# Side-chain swaps in a minibinder against a spider mite cystatin domain protein

## The starting design

The target is a cystatin domain-containing protein from spider mites (Tetranychidae), and the binder is a helical miniprotein of 64 residues. Every structure and outcome here is computed, and none rests on a binding measurement.

Target sequence: MKLILVIAVCLIGASHQFRFGGWQTSDANSETIKDLAQVATEHRNSQINSLYYRTLVEIKSAKQQVVNGMKYELTLVLADTNCAKQDAGAKLCPVGQGAAKEECVYTIWVESTKEEPAVTSSSCTDL

Starting binder sequence: SPEEEFLRRFAEQKPKLLAILDRTNSERTRRLIKLKIRVIVEFYKAGIFDTSGMERLYRRLASQ

Folding the sequences together gives this model.
């Protein structure tokens, strides 16, 4: 339906292609973004060669894009803790004074046909 | 229509997932269910009328 309408508009000389949305800013405080940030935090802890839990301390920004489902890009700050990763209360561990921090950019894809989100890229830089 | 079928399937599947949410002791499972329901609403707003990921999640969790 809408593609046929776009062809008609072409004769007027304006841009006439309908496109899927690009990246749009998301509310970093939304419950969806908070849950995705926890997905990223768990992924980070599964990747690092530390015995100690690294905790999420900030969601700096979030973007989302409609791409066969929803793709999210999160910019996060994580900090070292002194709690062992296997401790039951590790994710409640306080961040000590002077704890090392890193900034991580995560891309997470929630495909419409998949049951779980997928981390498609991650990149972290020491702060 | 694809939109009407989506809404029918969402209405059928949401209570099933919420029942698991209410009885599970797994924080990971609770987070996953909440995330899925919220994202399916985002799919609807974006014109993505596909509940199959939600249905697949339910089948996996119900079989555990």

The binder's second helix supplies most of the interface. Its Arg31, Leu35 and Arg38 lie along an acidic target helix, where Arg38 forms a salt bridge with Asp35. Further along, binder Val39 and Phe43 rest on target Val110, while binder Ala46 and Ile48 cover target Val66.

The target loop from Ser112 to Pro117 sits against the binder's second and third helices. Binder Asp50 and Gly53 hydrogen bond to target Ser112, binder Lys36 and Arg56 bond to the loop's backbone, and binder Arg28 and Arg60 pair with its glutamates. Each trial is made on the working design, meaning the best so far, and compared with it.

## Trial 1: Asp50 to Lys, Leu57 to Thr

With Asp50 swapped to Lys and Leu57 to Thr, predicted binding is much weaker. Asp50, in the loop before the binder's third helix, gives up its hydrogen bond to target Ser112, and Leu57 its contact with target Glu115. Neither replacement finds a lasting partner, and the binder moves, taking Phe43 off target Val110 and Ser112. The starting design is kept.

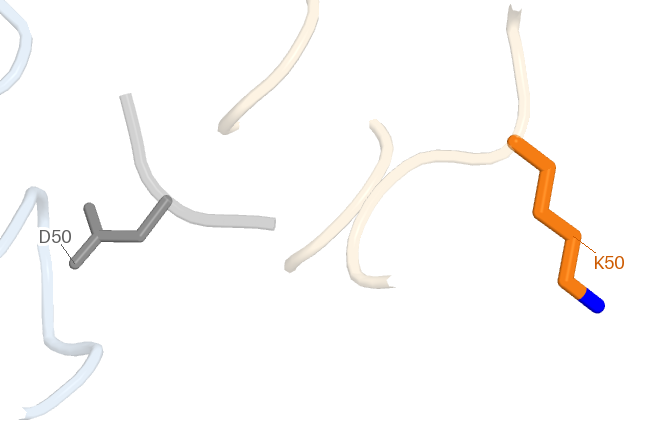
Asp50 to Lys, with no target residue near enough to draw; in the close-ups, old side chains are gray, new ones orange and target residues blue. Only one of the repeated predictions is pictured each time, with dashes for its possible hydrogen bonds; some don't hold up in repeat predictions, and the text doesn't count them.

## Trial 2: Arg31 to Ser, Ser52 to Leu

Swapping Arg31 to Ser and Ser52 to Leu makes the design far less likely to bind, by the model. The variant cannot be placed reliably on the target. Serine is probably too short to replace Arg31 against target Asp35 and Gln38, and leucine may crowd target Ser112 and Thr113, which Ser52 only brushes.

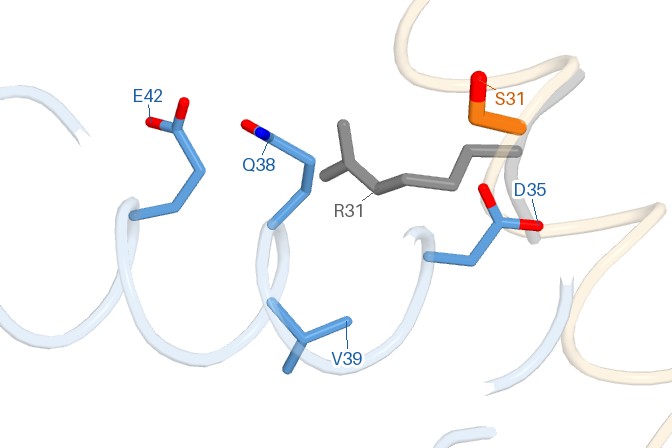
Arg31 to Ser, overlaid on the earlier pose, with target Asp35, Gln38, Val39 and Glu42.

## Trial 3: Phe43 to Gln, Arg60 to His

The variant with Phe43 to Gln and Arg60 to His comes out far behind in the prediction. Gln43 hydrogen bonds to target Ser112 but loses the ring's contact with target Val110. His60 bonds to target Glu115, without arginine's salt bridges to Glu115 and Glu116. The new hydrogen bonds seem poor compensation for nonpolar cover and charge pairing.

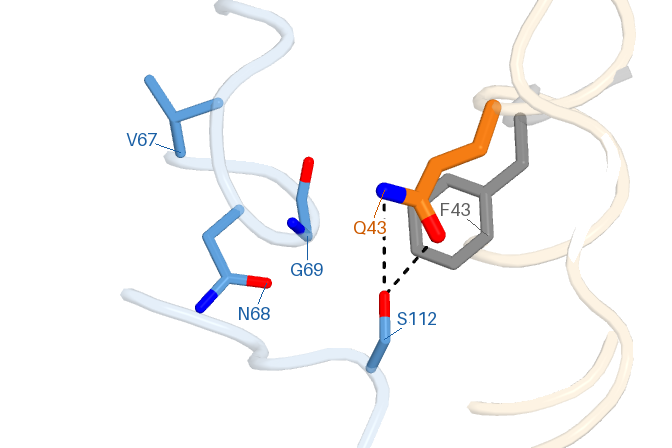
Phe43 to Gln beside target Val67, Asn68, Gly69 and Ser112.

## Trial 4: Asp50 to Glu, Leu57 to Ala

When Asp50 becomes Glu and Leu57 becomes Ala, the modelled interaction gets much weaker. Glu50 keeps the charge but only grazes target Ser112, and Ala57 does not reach target Glu115. The binder settles differently, and its Gly53 and Arg56 lose their bonds to the target loop's backbone. A negative charge at position 50 is apparently not enough to hold this arrangement.

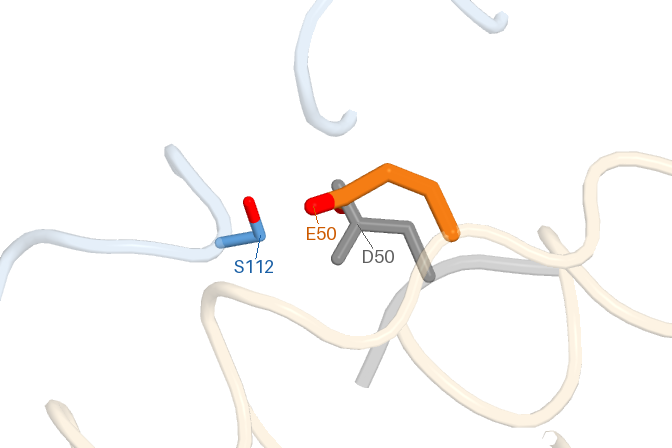
Asp50 to Glu near target Ser112.

## Trial 5: Gln13 to Trp, Arg56 to Lys

With Gln13 to Trp and Arg56 to Lys, the design is expected to be a stronger binder. Position 13, in the first helix, stays clear of the target. Lys56 keeps the hydrogen bond to the backbone of target Thr113 but drops the contact with Glu115, while binder Arg28 gains a salt bridge to target Glu42. That bridge may help, though the contacts do not show which swap matters. Both enter the working design.

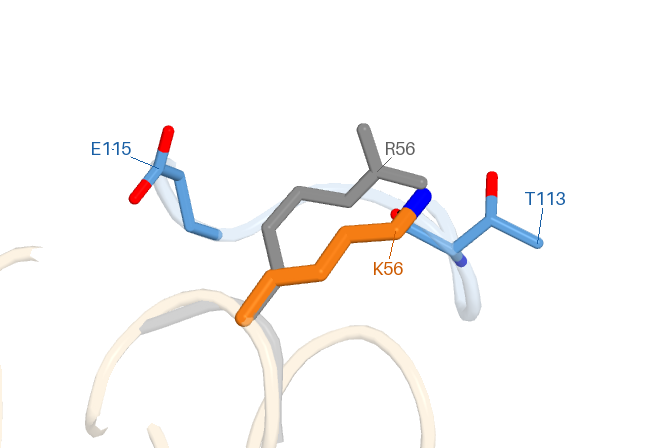
Arg56 to Lys with target Thr113 and Glu115.

## Trial 6: Asp22 to Arg, Gly53 to Gln

Changing Asp22 to Arg and Gly53 to Gln leaves predicted binding far weaker. Position 22 is away from the interface. Gly53 bonds backbone to backbone with target Ser112, whereas Gln53 also reaches target Asn68, Gly69 and Glu111. Meanwhile binder Arg31 loses target Gln38 and Glu42, and binder Leu32 leaves target Glu116. Making room for a side chain here may disturb the fit further along.

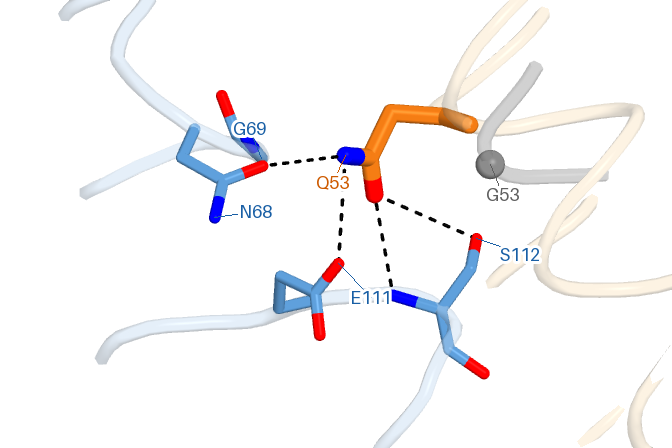
Gly53 to Gln among target Asn68, Gly69, Glu111 and Ser112.

## Trial 7: Ala46 to Lys, Leu57 to Gln

Ala46 to Lys with Leu57 to Gln falls well behind in the prediction. Lys46 keeps alanine's contact with target Val66 and adds Met70, while Gln57 trades target Glu115 for a bond to the backbone of Lys114. Binder Phe43, Ile48 and Asp50 lose, respectively, target Val110, Gly69 and the hydrogen bond to Ser112, which suggests a loosened central interface.

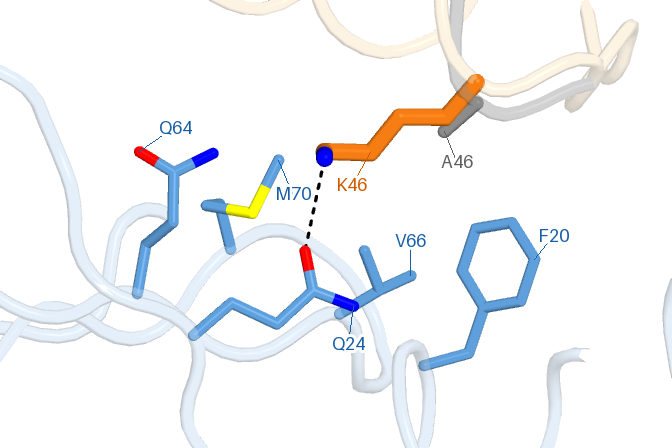
Ala46 to Lys with target Phe20, Gln24, Gln64, Val66 and Met70.

## Trial 8: Phe10 to Met, Ala46 to Lys

Pairing Phe10 to Met with Ala46 to Lys gives a design expected to be a weaker binder. Neither residue at position 10 engages the target. Lys46 again lies on target Val66 and Met70, and binder Ile48 comes away from target Val66 and Gly69. Ile48 loses ground in both Lys46 variants, so a long, charged side chain may displace it from this nonpolar patch.

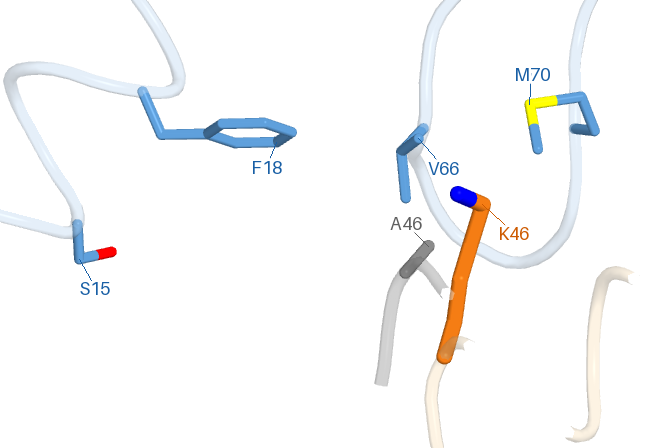
Ala46 to Lys with target Ser15, Phe18, Val66 and Met70.

## Trial 9: Lys34 to Arg, Lys36 to Tyr

With Lys34 swapped to Arg and Lys36 to Tyr, the modelled interaction gets stronger. Arg34 forms a salt bridge with target Asp35, which lysine hardly reaches. Tyr36 keeps the hydrogen bond to the backbone of target Lys114, adds one to that of Glu116, and lies against Val110, Lys114, Glu115 and Glu116.

Tyrosine offers a broad ring and a hydroxyl, a combination that plausibly suits a loop with exposed backbone. Either swap could supply the gain, which comes even though binder Arg60 loses its salt bridge to target Glu115. Both join the working design.

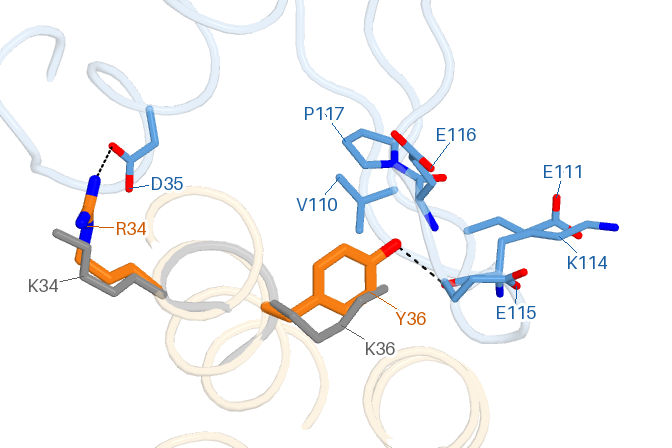
Lys36 to Tyr and Lys34 to Arg, with target Asp35, Val110, Glu111 and Lys114 to Pro117.

## Trial 10: Asp22 to Glu, Asp50 to Ser

After Asp22 to Glu and Asp50 to Ser, predicted binding is about the same. Position 22 remains off the interface. Ser50 still hydrogen bonds to target Ser112, through that residue's backbone, although binder Gly53 loses its own bond there and Leu57 leaves target Glu115. A short polar side chain seems adequate without a charge. The working design stays as it is.

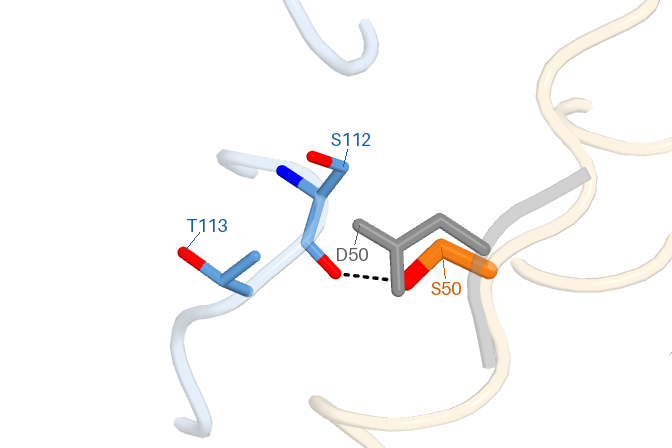
Asp50 to Ser beside target Ser112 and Thr113.

## Trial 11: Phe6 to Lys, Val39 to Ile

The design with Phe6 to Lys and Val39 to Ile is less likely to bind, by the model. Ile39 keeps target Val110 and adds Tyr72, but binder Asp50 loses its hydrogen bond to target Ser112. Position 6 has no lasting target contact, so the cost could come from crowding at 39 or from replacing a nonpolar ring in the binder's first helix.

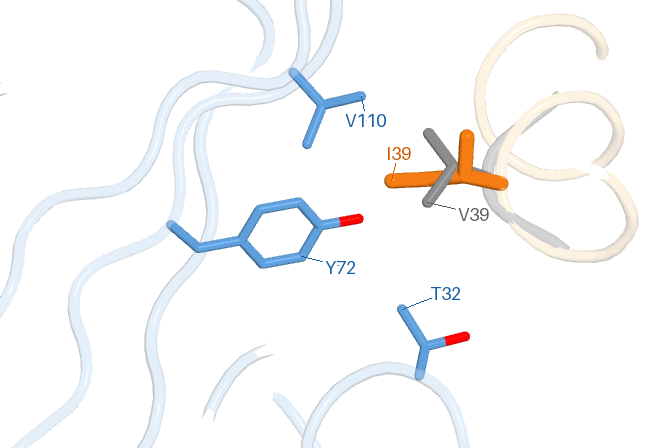
Val39 to Ile with target Thr32, Tyr72 and Val110.

## Trial 12: Phe49 to Tyr, Asp50 to Phe

Swapping Phe49 to Tyr and Asp50 to Phe makes predicted binding much weaker. Position 49 holds no target contact in either form. Phe50 rests on target Thr113 and bonds to Ser112 through its own backbone, but its ring cannot replace aspartate's side-chain hydrogen bond. That loss may matter, though the contacts explain the size of the drop poorly.

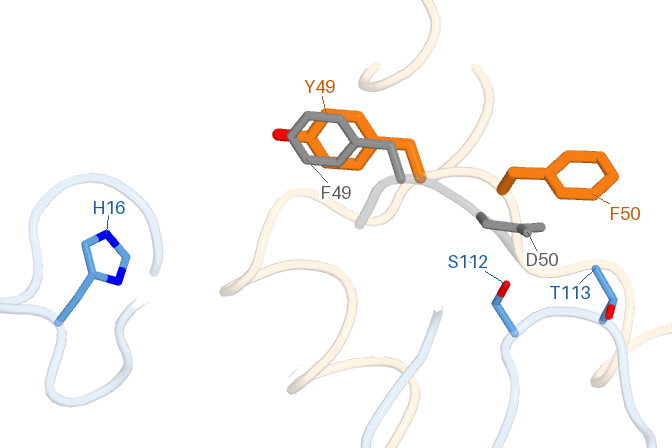
Asp50 to Phe and Phe49 to Tyr, with target His16, Ser112 and Thr113.

## Trial 13: Lys56 to Phe, Leu57 to Phe

With Lys56 and Leu57 both changed to Phe, the design is expected to be a far weaker binder. Phe56 cannot make lysine's hydrogen bond to the backbone of target Thr113. Phe57 still touches target Glu115, but binder Tyr36 no longer lies against target Lys114 and Glu116. Adjacent rings may be too bulky and nonpolar for this charged loop.

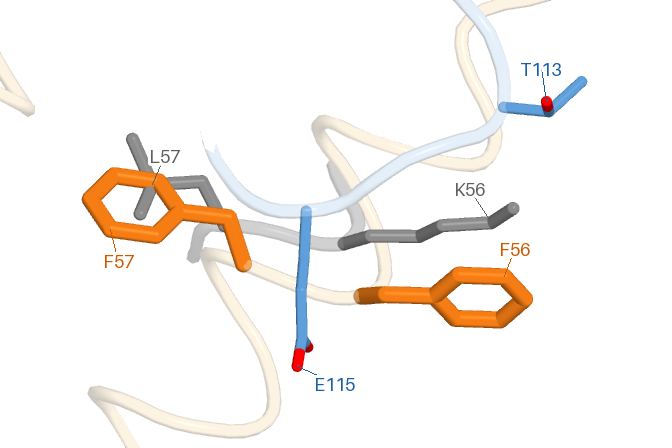
Lys56 to Phe and Leu57 to Phe beside target Thr113 and Glu115.

## Trial 14: Arg31 to Lys, Leu32 to Tyr

Arg31 to Lys together with Leu32 to Tyr comes out far behind in the prediction. Lys31 retains none of arginine's contacts with target Asp35, Gln38 and Glu42, and binder Arg34 loses its salt bridge to target Asp35. Tyr32 simply takes over leucine's contact with target Pro117. Arginine's reach and broad charged tip may be needed at 31, although the larger ring next door could also interfere.

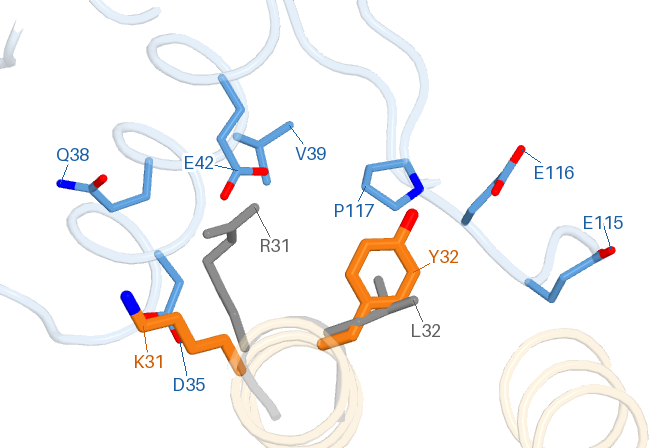
Arg31 to Lys and Leu32 to Tyr, with target Asp35, Gln38, Val39, Glu42 and Glu115 to Pro117.

## Trial 15: Tyr36 to Val, Ala46 to Ile

Changing Tyr36 to Val and Ala46 to Ile makes binding far less likely, by the model. No dependable placement emerges, so new contacts cannot be read. Valine lacks the reach and hydrogen-bonding group that tyrosine offers the target loop, and isoleucine adds bulk where alanine already meets target Val66. Either could be responsible.

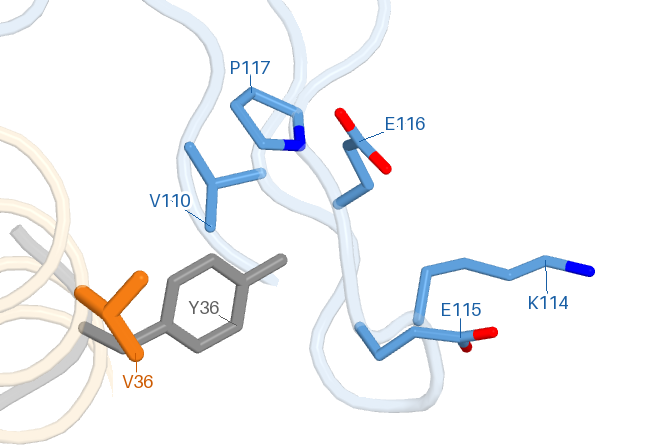
Tyr36 to Val, overlaid on the earlier pose, with target Val110 and Lys114 to Pro117.

## Trial 16: Glu42 to Tyr, Arg60 to Asn

When binder Glu42 becomes Tyr and Arg60 becomes Asn, the modelled interaction gets far weaker. The complex is again too uncertain to interpret. Glu42 only skims target Gln64, Met70 and Tyr72, so it has little contact to lose, though a ring might not fit there. Short, neutral asparagine cannot reproduce Arg60's salt bridge with target Glu116.

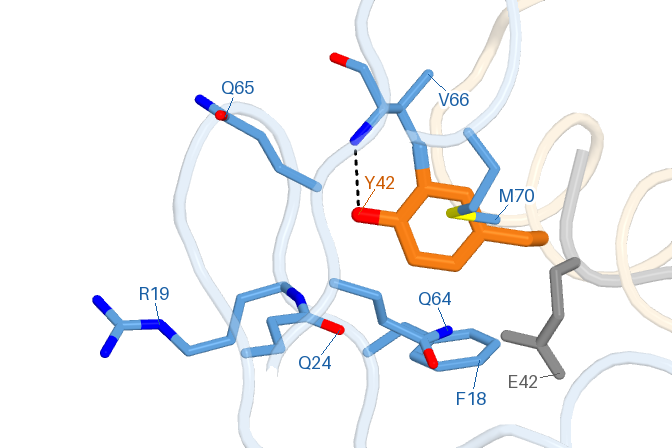
Binder Glu42 to Tyr, with target Phe18, Arg19, Gln24, Gln64 to Val66 and Met70.

## Trial 17: Tyr36 to Lys, Glu42 to Met

Returning Tyr36 to Lys while swapping binder Glu42 to Met weakens predicted binding. Lys36 recovers its original contacts with target Lys114 and Glu115 but lacks tyrosine's hold on Val110 and Glu116. Met42, like glutamate, makes only glancing contact. Since binder Arg34 is still present, this supports a contribution from Tyr36, without isolating it.

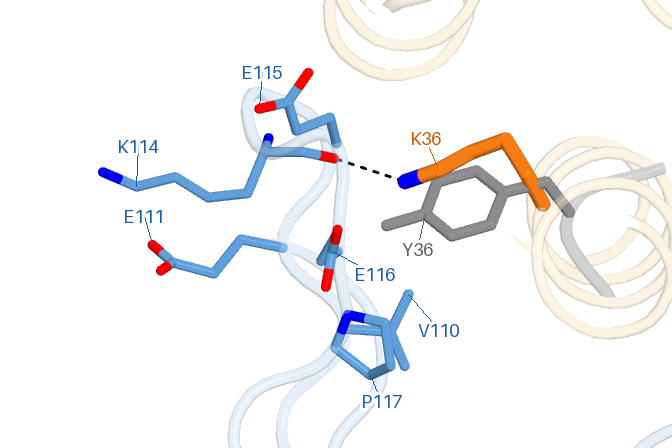
Tyr36 to Lys with target Val110, Glu111 and Lys114 to Pro117.

## Trial 18: Val39 to Ile, Phe43 to Ile

The variant with Val39 and Phe43 both swapped to Ile comes out behind in the prediction. Ile39 touches target Thr32 and Tyr72 as well as Val110. Ile43 gains target Met70 but loses Val110, and binder Ile48 lifts off target Val66 and Gly69. The side chains remain nonpolar, so shape is the likelier problem.

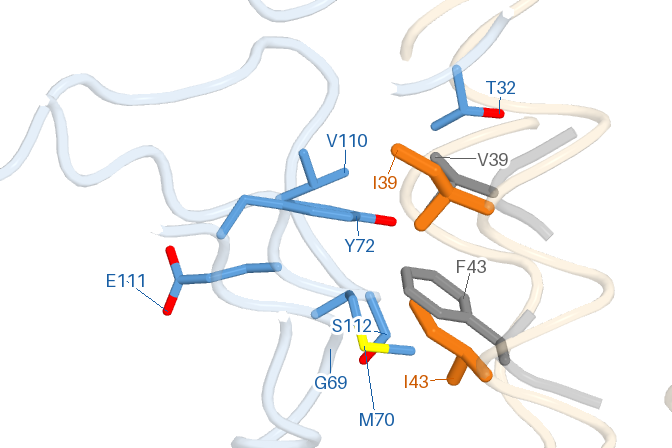
Phe43 to Ile and Val39 to Ile, with target Thr32, Gly69, Met70, Tyr72 and Val110 to Ser112.

## Trial 19: Arg38 to Pro, Asp50 to Phe

With Arg38 to Pro and Asp50 to Phe, the design is expected to be a much weaker binder. Pro38 gives up the contact with target Glu31 and the salt bridge to Asp35, and, lacking a backbone amide hydrogen, may distort the second helix. Phe50 loses the hydrogen bond to target Ser112, and the binder changes position on the target.

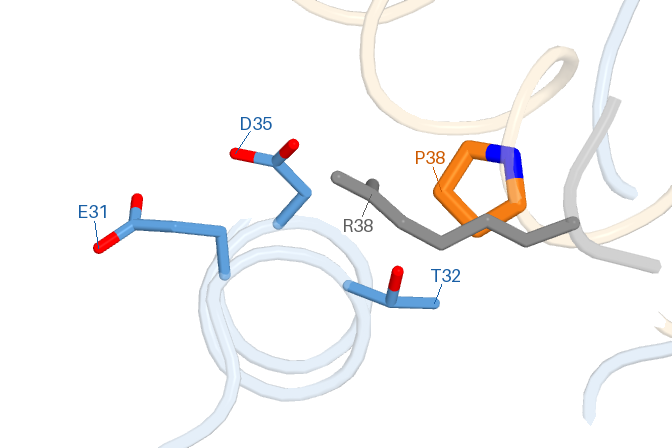
Arg38 to Pro beside target Glu31, Thr32 and Asp35.

## The final design

The best design is the one from trial 9, carrying Gln13 to Trp, Lys34 to Arg, Lys36 to Tyr and Arg56 to Lys. Its interface is modelled with confidence, and its predicted binding is stronger than that of the starting design.

Final binder sequence: SPEEEFLRRFAEWKPKLLAILDRTNSERTRRLIRLYIRVIVEFYKAGIFDTSGMEKLYRRLASQ

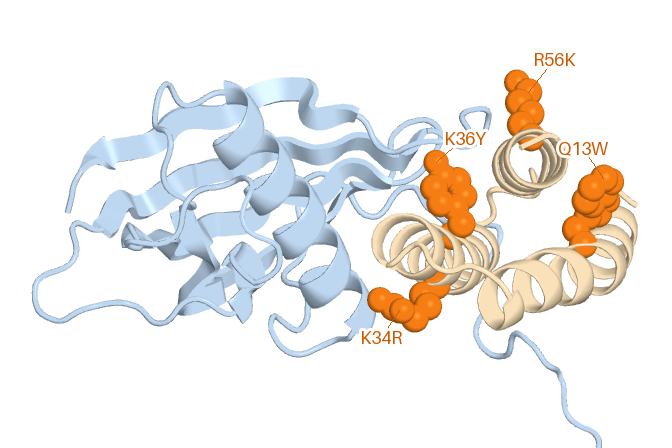
The final complex, with the target pale blue, the binder pale orange and the side chains that differ from the start as orange spheres.

## What this target wants from a binder

Because the swaps come in pairs, preferences at single positions are inferences. The predictions favor arginines at binder positions 28, 31, 34 and 38, facing the acidic target helix around Asp35 and Glu42. Beside them, they favor a closely fitted nonpolar surface, with Leu32 on target Pro117, Leu35 on target Leu36, Val39 and Phe43 on target Val110, and a small Ala46 with Ile48 on target Val66.

At the target loop, the predictions favor Tyr36 for both surface contact and backbone hydrogen bonds, a short polar Asp or Ser at 50, and glycine at 53 for close approach to target Ser112. Lys56 bonds to the backbone of target Thr113, Leu57 rests on target Glu115, and Arg60 pairs with target Glu116.

The predictions argue against added bulk at binder positions 39, 46 and 53, long or aromatic side chains at 50, paired rings at 56 and 57, proline in the second helix, and replacing Arg31, Phe43 or Arg60. New contacts at a swapped position are a poor guide when established contacts nearby are lost.